Side-chain edits in a minibinder against a fungal hydrolase domain

The target is an AB hydrolase-1 domain-containing protein from Hypocreomycetidae, and the sequence used may be just one domain of it.

Target sequence: MTKSRKSTVNVPHLGGIDAAYLMPEALDNSKPTLILIHGFMMSSEVYDKHYNSTFLKERVNLIGIDLLGHGETRTKNETFTYWDSAIMGLQVMEALGVKRSFVLGTSQGGWVAARMCLLAPDKVRVIR

Starting binder, 70 residues: MRNVYFLIINRRGRLPVFVDLGSDPGEAERILRRIKEEFRRRGQTDVEFIFVENFSLEALERIIDDALRR

Backbone model:
Amino acid sequence: MTKSRKSTVNVPHLGGIDAAYLMPEALDNSKPTLILIHGFMMSSEVYDKHYNSTFLKERVNLIGIDLLGHGETRTKNETFTYWDSAIMGLQVMEALGVKRSFVLGTSQGGWVAARMCLLAPDKVRVIR
Amino acid sequence: MRNVYFLIINRRGRLPVFVDLGSDPGEAERILRRIKEEFRRRGQTDVEFIFVENFSLEALERIIDDALRR
């Protein structure tokens, strides 16, 4: 039996989403986080170069999220939009205790990143 | 020699957001306009949009480092 590199967290949107994420190192609350959102037909593994960057790891926590309909993320609701993935992303941040975050989105993940920014302007905030 | 267009979204007191706009300049411009309009419609007016060409992991690393230094 092969173990997945990903963890899951259940979040309430759409009546429950088992959101899969790739977090190569334990969350360090002294650092901000970089949330990585993959593109169409991909999954959080596309960011392996980022996960292995010593420069980034020294400065940020790295968390890649599998979008709805992709990778290991599961929900019973088969009808959703990238707005729904943005809400999911914010709920994952809350569930993991992420307070300050950069977001990088590629292709369709870029729309998710922009929408996370629009939906929760205060969750991606530097205090001061 | 690929041109990869990126949008950096900066807001006062918040960490940057990075959006890959792809490699077609016409599509990149269209996506940029749509993002700006969605921000305007939501009343998000204290936002800086920076259009970047040739975005790379090294560029991302530098921008993150700069943002953390202020």
């Amino acid at each position: 039996m092969t173990k997945s590199r990903k963890s899951t967290v259940n979040v309430p949107h759409l009546g429950g989403i088992d959101a899969a994420y790739l977090m190569p190192e334990a969350l360090d609350n002294s650092k901000p986080t970089l949330i990585l959102i993959h593109g169409f037909m991909m999954s959080s593994e596309v960011y392996d170069k980022h996960y292995n960057s010593t420069f980034l790891k020294e400065r940020v926590n790295l968390i890649g999220i599998d979008l709805l309909g992709h990778g290991e993320t599961r929900t019973k609701n088969e009808t959703f939009t990238y707005w729904d993935s943005a809400i999911m992303g914010l709920q994952v941040m809350e569930a993991l205790g992420v307070k300050r975050s950069f977001v990088l989105g590629t292709s369709q993940g870029g729309w998710v990143a922009a929408r996370m920014c629009l939906l929760a302007p205060d969750k991606v905030r530097v205090i001061r | 020699m690929r041109n990869v267009y990126f949008l950096i979204i900066n807001r006062r007191g918040r960490l940057p957001v990075f959006v890959d706009l792809g490699s077609d300049p016409g599509e990149a411009e269209r996506i940029l306009r749509r993002i700006k309009e969605e921000f305007r419609r939501r009343g998000q007016t204290d936002v800086e949009f920076i259009f970047v060409e040739n975005f790379s992991l090294e560029a991302l690393e530098r921008i993150i480092d700069d943002a953390l230094r202020r």

The site centres on the target strand from S101 to T106, which pairs with the binder's second strand. On one side, the target helix containing W111, R115 and L118 faces the binder's first helix. On the other, target H50, F55 and R59 face its second helix. All structures and binding effects here are computed, not measured, and may be mistaken. Each step is compared with the parent sequence, the best design up to that point.

The first step, A to V at position 67, is predicted to improve binding. Both residues touch target F102 from the binder's second helix, but valine's extra methyl groups probably cover more of the ring. V67 enters the parent sequence.

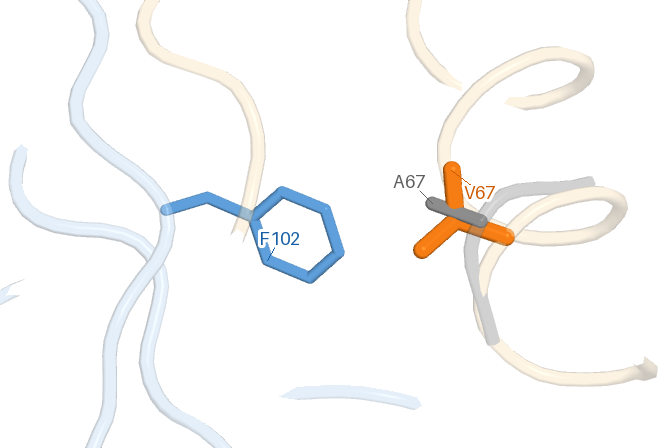
A to V at position 67 beside target F102, with the old side chain gray, the new one orange and target residues blue. Throughout, dashed lines are the polar contacts of just the one model drawn; the text counts only contacts that most of the models share.

In the same helix, L to F at position 60 scores level with the parent. Leucine only grazes target L34, H50 and L104, whereas phenylalanine rests against them and reaches L56. The added contact brings no net benefit, and the edit is left out.

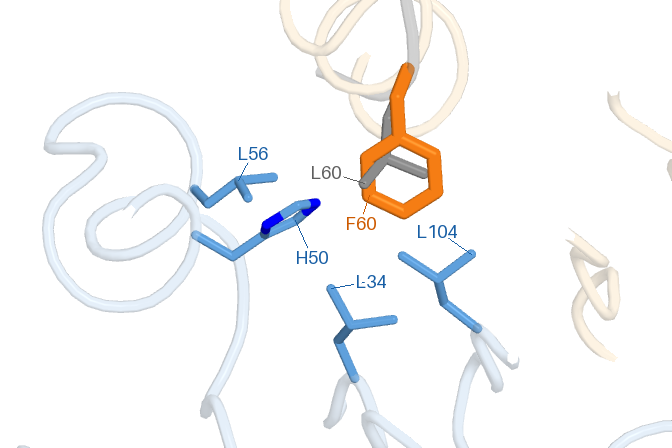
L to F at position 60, with target L34, H50, L56 and L104.

R to K at position 14 is predicted to be harmless but is not adopted. This loop arginine hydrogen-bonds to the backbone of target P121 and lies against V124 and the like-charged R125. Lysine merely brushes A120, suggesting that arginine's contacts contribute little overall.

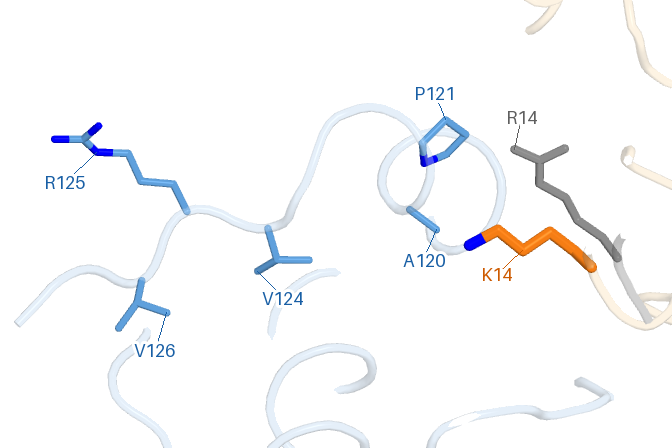
R to K at position 14, with target A120, P121, V124 and R125.

With I to F at position 64, the design scores far below the parent. Isoleucine meets target F102 from the second helix, while the variant cannot be placed reliably on the target. A rigid ring may be too bulky here, and I64 stays.

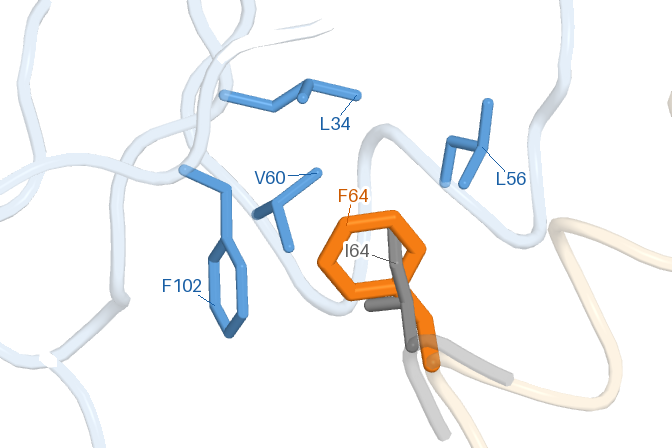
I to F at position 64, with target L34, L56, V60 and F102.

D to T at position 20, in the pairing strand, gives a predicted gain. Threonine retains aspartate's backbone hydrogen bond with target G105 and its contact with T106, and adds a hydrogen bond to the backbone of S107. That bond and threonine's preference for strands may both help. T20 is carried forward.

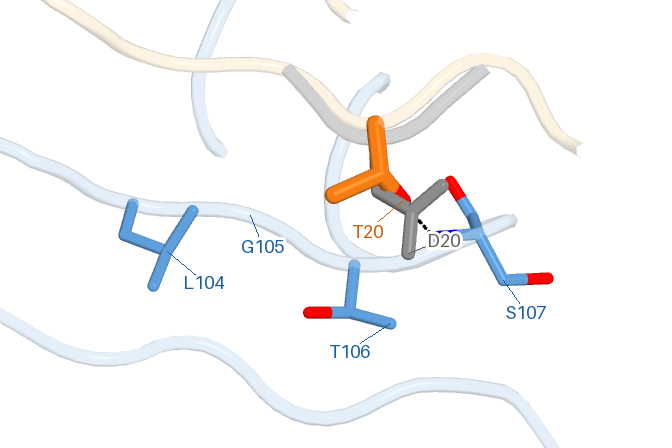
D to T at position 20, with target G105, T106 and S107.

V to I at position 67 leaves predicted binding essentially unchanged. Isoleucine touches target F102 as valine does, so its extra carbon apparently adds nothing useful. The parent keeps valine.

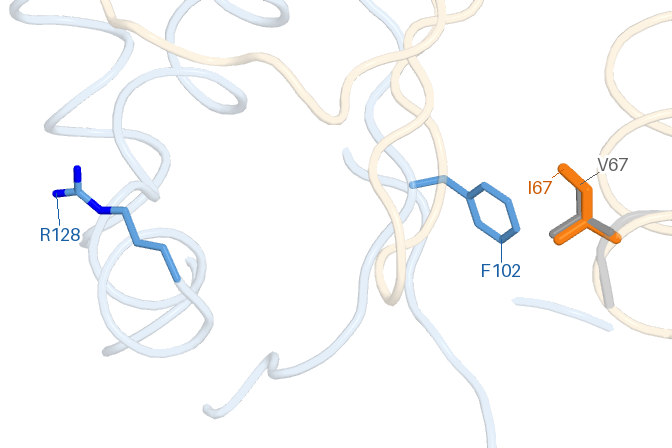
V to I at position 67, with target F102 and R128.

V to E at position 19 brings a large predicted loss and is discarded. Valine sits in the pairing strand against target G110, and with glutamate no dependable binding arrangement emerges. Burying a longer, charged side chain so near the target's backbone is probably costly.

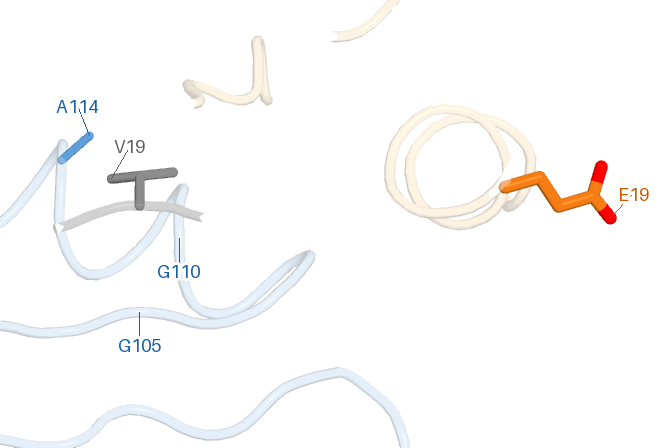
V to E at position 19, laid onto the earlier design's pose, with target G105, G110 and A114.

In the first helix, E to L at position 38 is predicted to be helpful. Glutamate forms a salt bridge with target R115; leucine instead nestles among W83, R115 and L118, and binder Q44 also reaches L118. Covering this largely nonpolar patch seems worth more than the charge pair. L38 joins the parent sequence.

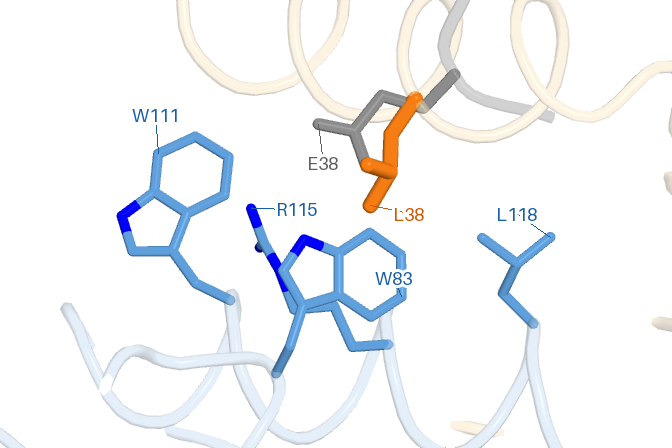
E to L at position 38, with target W83, W111, R115 and L118.

L to F at position 60, now made alongside T20 and L38, scores below the parent. The ring again meets target L34, H50, L56 and L104, where leucine makes little contact. Elsewhere, binder I9, T20 and F55 lose their respective contacts with target A114, T106 and L104. Fitting the ring may shift this version of the interface, and L60 is retained.

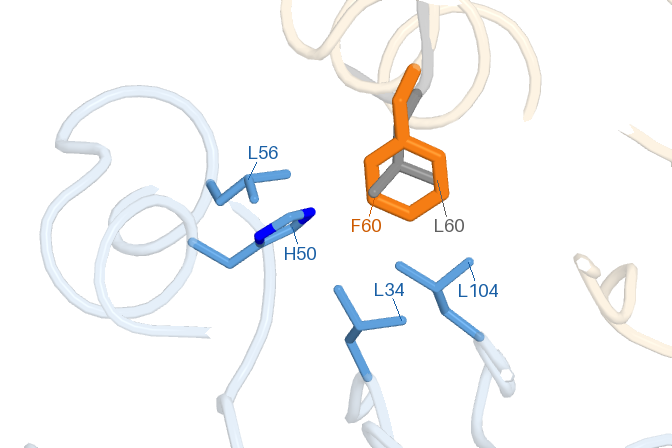
L to F at position 60, with target L34, H50, L56 and L104.

R to E at position 42 is neutral for predicted binding and is not kept. Both residues lie against target W83 and L118 from the first helix, which suggests that the carbon portion of the side chain matters more than its charge.

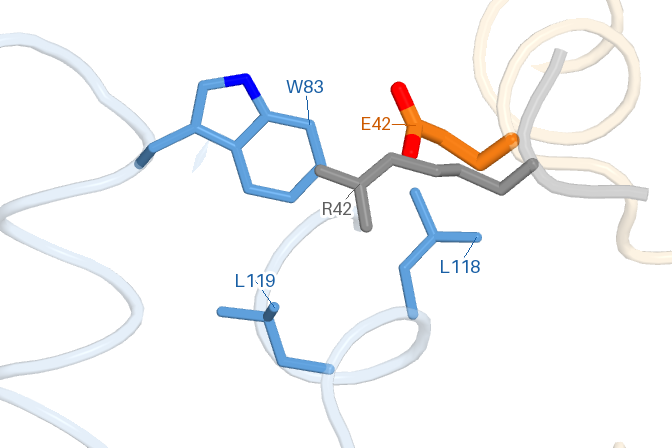
R to E at position 42, with target W83, L118 and L119.

L to P at position 15 is predicted to impair binding severely. Leucine contacts target R100, S101 and F102 from the loop leading into the pairing strand, whereas the variant has no trustworthy placement. Proline may both remove this packing and distort the loop, so leucine remains.

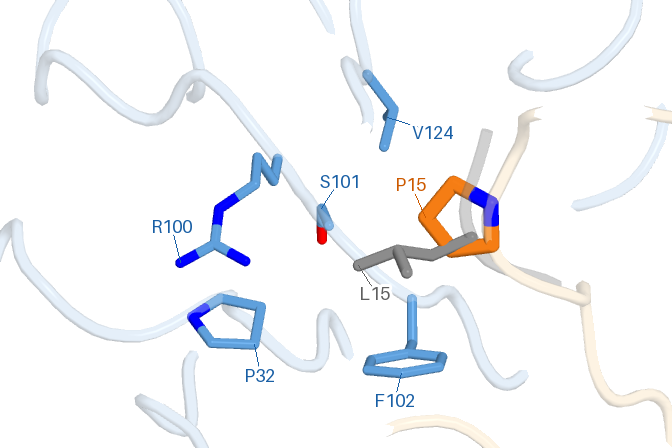
L to P at position 15, with target P32, R100, S101 and F102.

Near the end of the second helix, L to M at position 68 produces a predicted loss and is dropped. Both side chains touch target P32, R59 and F102, so the contacts do not explain the difference. Methionine's greater flexibility is one possible cost.

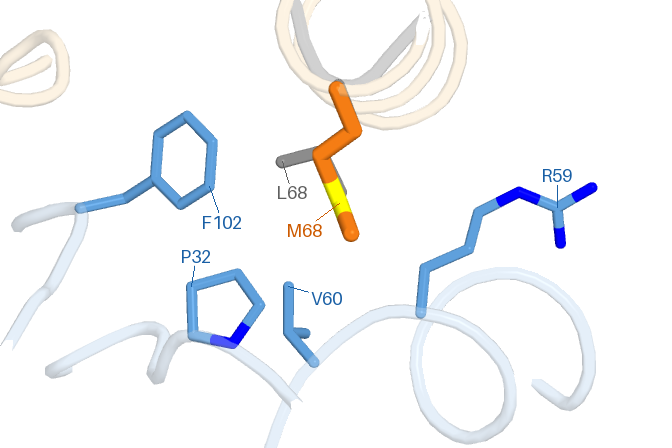
L to M at position 68, with target P32, R59 and F102.

D to W at position 65 scores about the same as the parent, which keeps aspartate. Tryptophan preserves this helix position's contacts with target F55 and R59 but gives up the salt bridge to R59, and binder L68 also loses touch with that arginine. Either the bridge matters little or the large ring compensates.

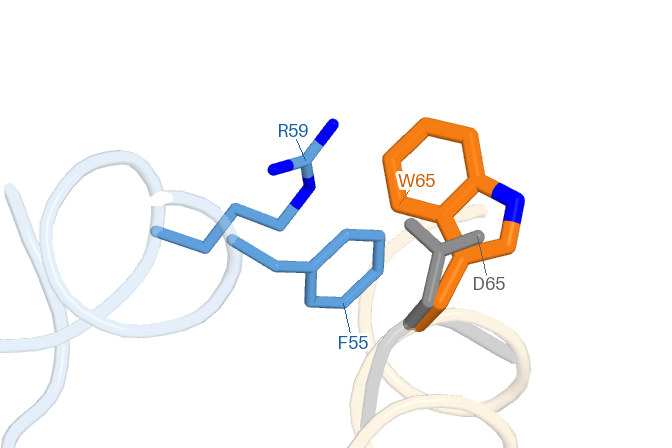
D to W at position 65, with target F55 and R59.

In the first helix, I to Y at position 35 is predicted to be harmless. Tyrosine keeps isoleucine's contacts with target W111 and A114 and adds hydrogen bonds to the backbone of G110 and W111. Nearby contacts rearrange, with binder L38 trading target W83 for W111, and gains and losses may cancel. Isoleucine is kept.

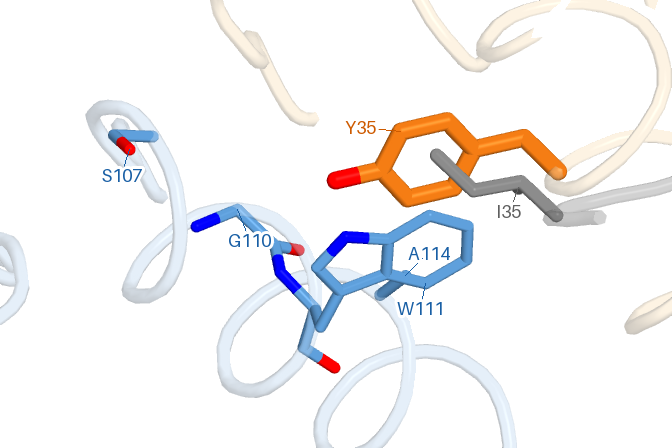
I to Y at position 35, with target G110, W111 and A114.

The reversal T to D at position 20 is predicted to impair binding, so threonine stays. Aspartate still touches target T106 and pairs through its backbone with G105, and here with S107 too. What disappears is the side-chain hydrogen bond to S107, consistent with a role for threonine's hydroxyl.

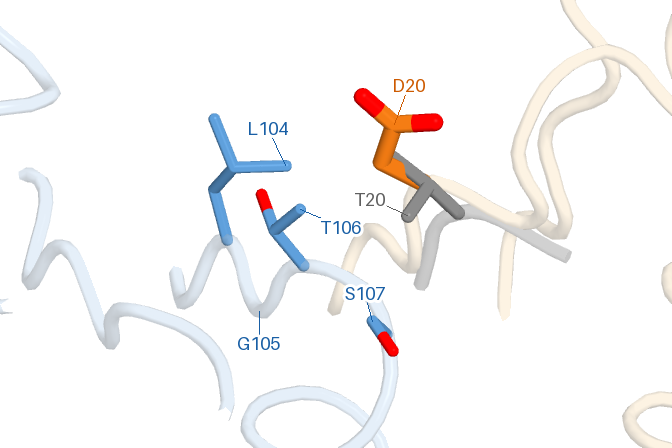
T to D at position 20, with target G105, T106 and S107.

F to L at position 18 scores far below the parent and is set aside. Leucine maintains the strand's backbone hydrogen bonds with target V103 and G105 and the contact with L104, but no longer reaches F102. Losing the contact between the aromatic rings is a likely cause.

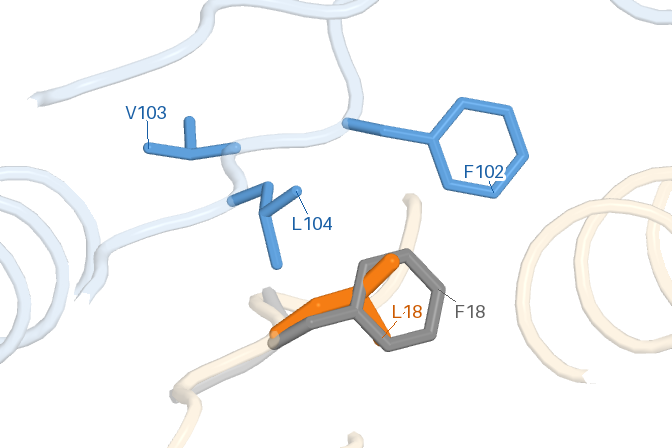
F to L at position 18, with target F102, V103 and L104.

For F to W at position 39, the predicted loss is large. Phenylalanine rests against target C117 and L118 from the first helix, while the variant's position on the target is uncertain. The larger indole may not fit between the helices, and F39 remains.

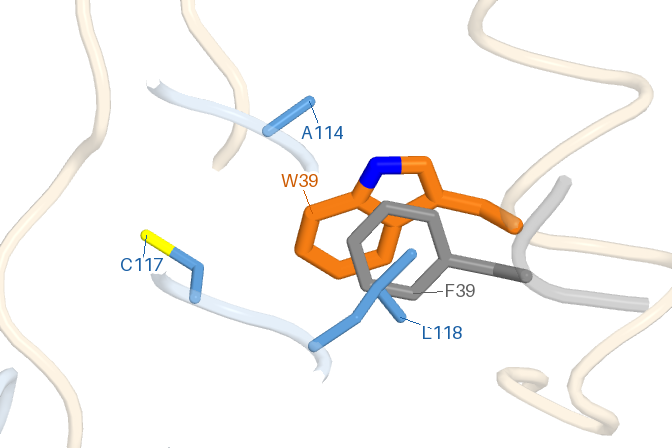
F to W at position 39, with target A114, C117 and L118.

F to W at position 18 is predicted to be very harmful and is rejected. Phenylalanine spans target F102 and L104, but tryptophan yields no reliable model of the complex. Since leucine also fares badly, the position seems to need phenylalanine's particular size and shape.

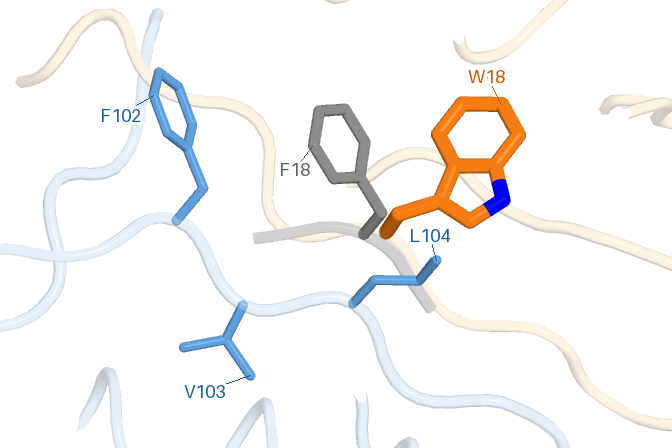
F to W at position 18, with target F102, V103 and L104.

T to Q at position 20 scores below the parent and is not taken up. Like aspartate, glutamine touches target T106 and pairs with the backbone of G105 and S107, without threonine's side-chain bond to S107. Glutamine is uncharged, so threonine's advantage probably goes beyond removing a charge.

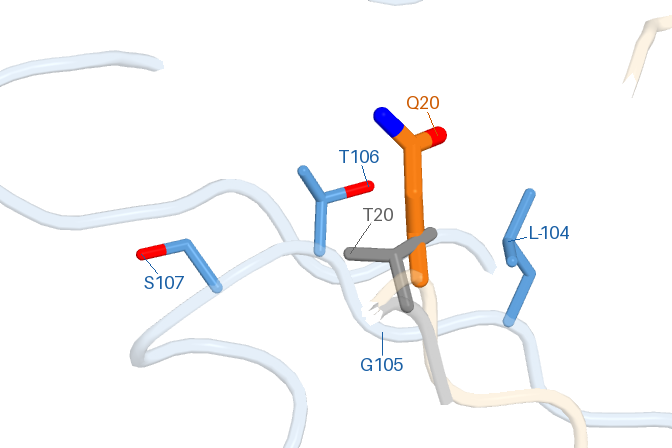
T to Q at position 20, with target G105, T106 and S107.

The best design combines D to T at position 20, E to L at position 38 and A to V at position 67. It scores far above the starting binder, and its interface is predicted with confidence.

Final sequence: MRNVYFLIINRRGRLPVFVTLGSDPGEAERILRRIKELFRRRGQTDVEFIFVENFSLEALERIIDDVLRR

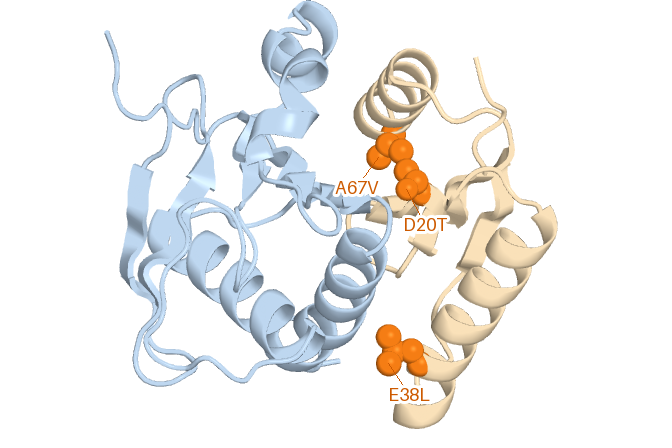
The final complex, with the target pale blue, the binder pale orange and side chains that differ from the start as orange spheres.

For this target, the predictions favor a binder strand paired with target V103 and G105 and flanked by closely fitted nonpolar side chains. That strand does best with phenylalanine at 18 across target F102 and L104, valine at 19 against G110, and threonine at 20 bonding to S107. Target F102 is further enclosed by binder L15, I64, L68 and valine or isoleucine at 67. On the other flank, binder L38 and F39 suit the patch around target L118.

Binder positions 14, 35, 42 and 65 tolerate the substitutions tried, and neither extra hydrogen bonds nor salt bridges guarantee a higher predicted affinity. The predictions argue against proline at 15, leucine at 18, glutamate at 19, aspartate or glutamine at 20 and methionine at 68. They also discourage added bulk, namely tryptophan at 18 or 39 and phenylalanine at 64, while phenylalanine at 60 is at best neutral.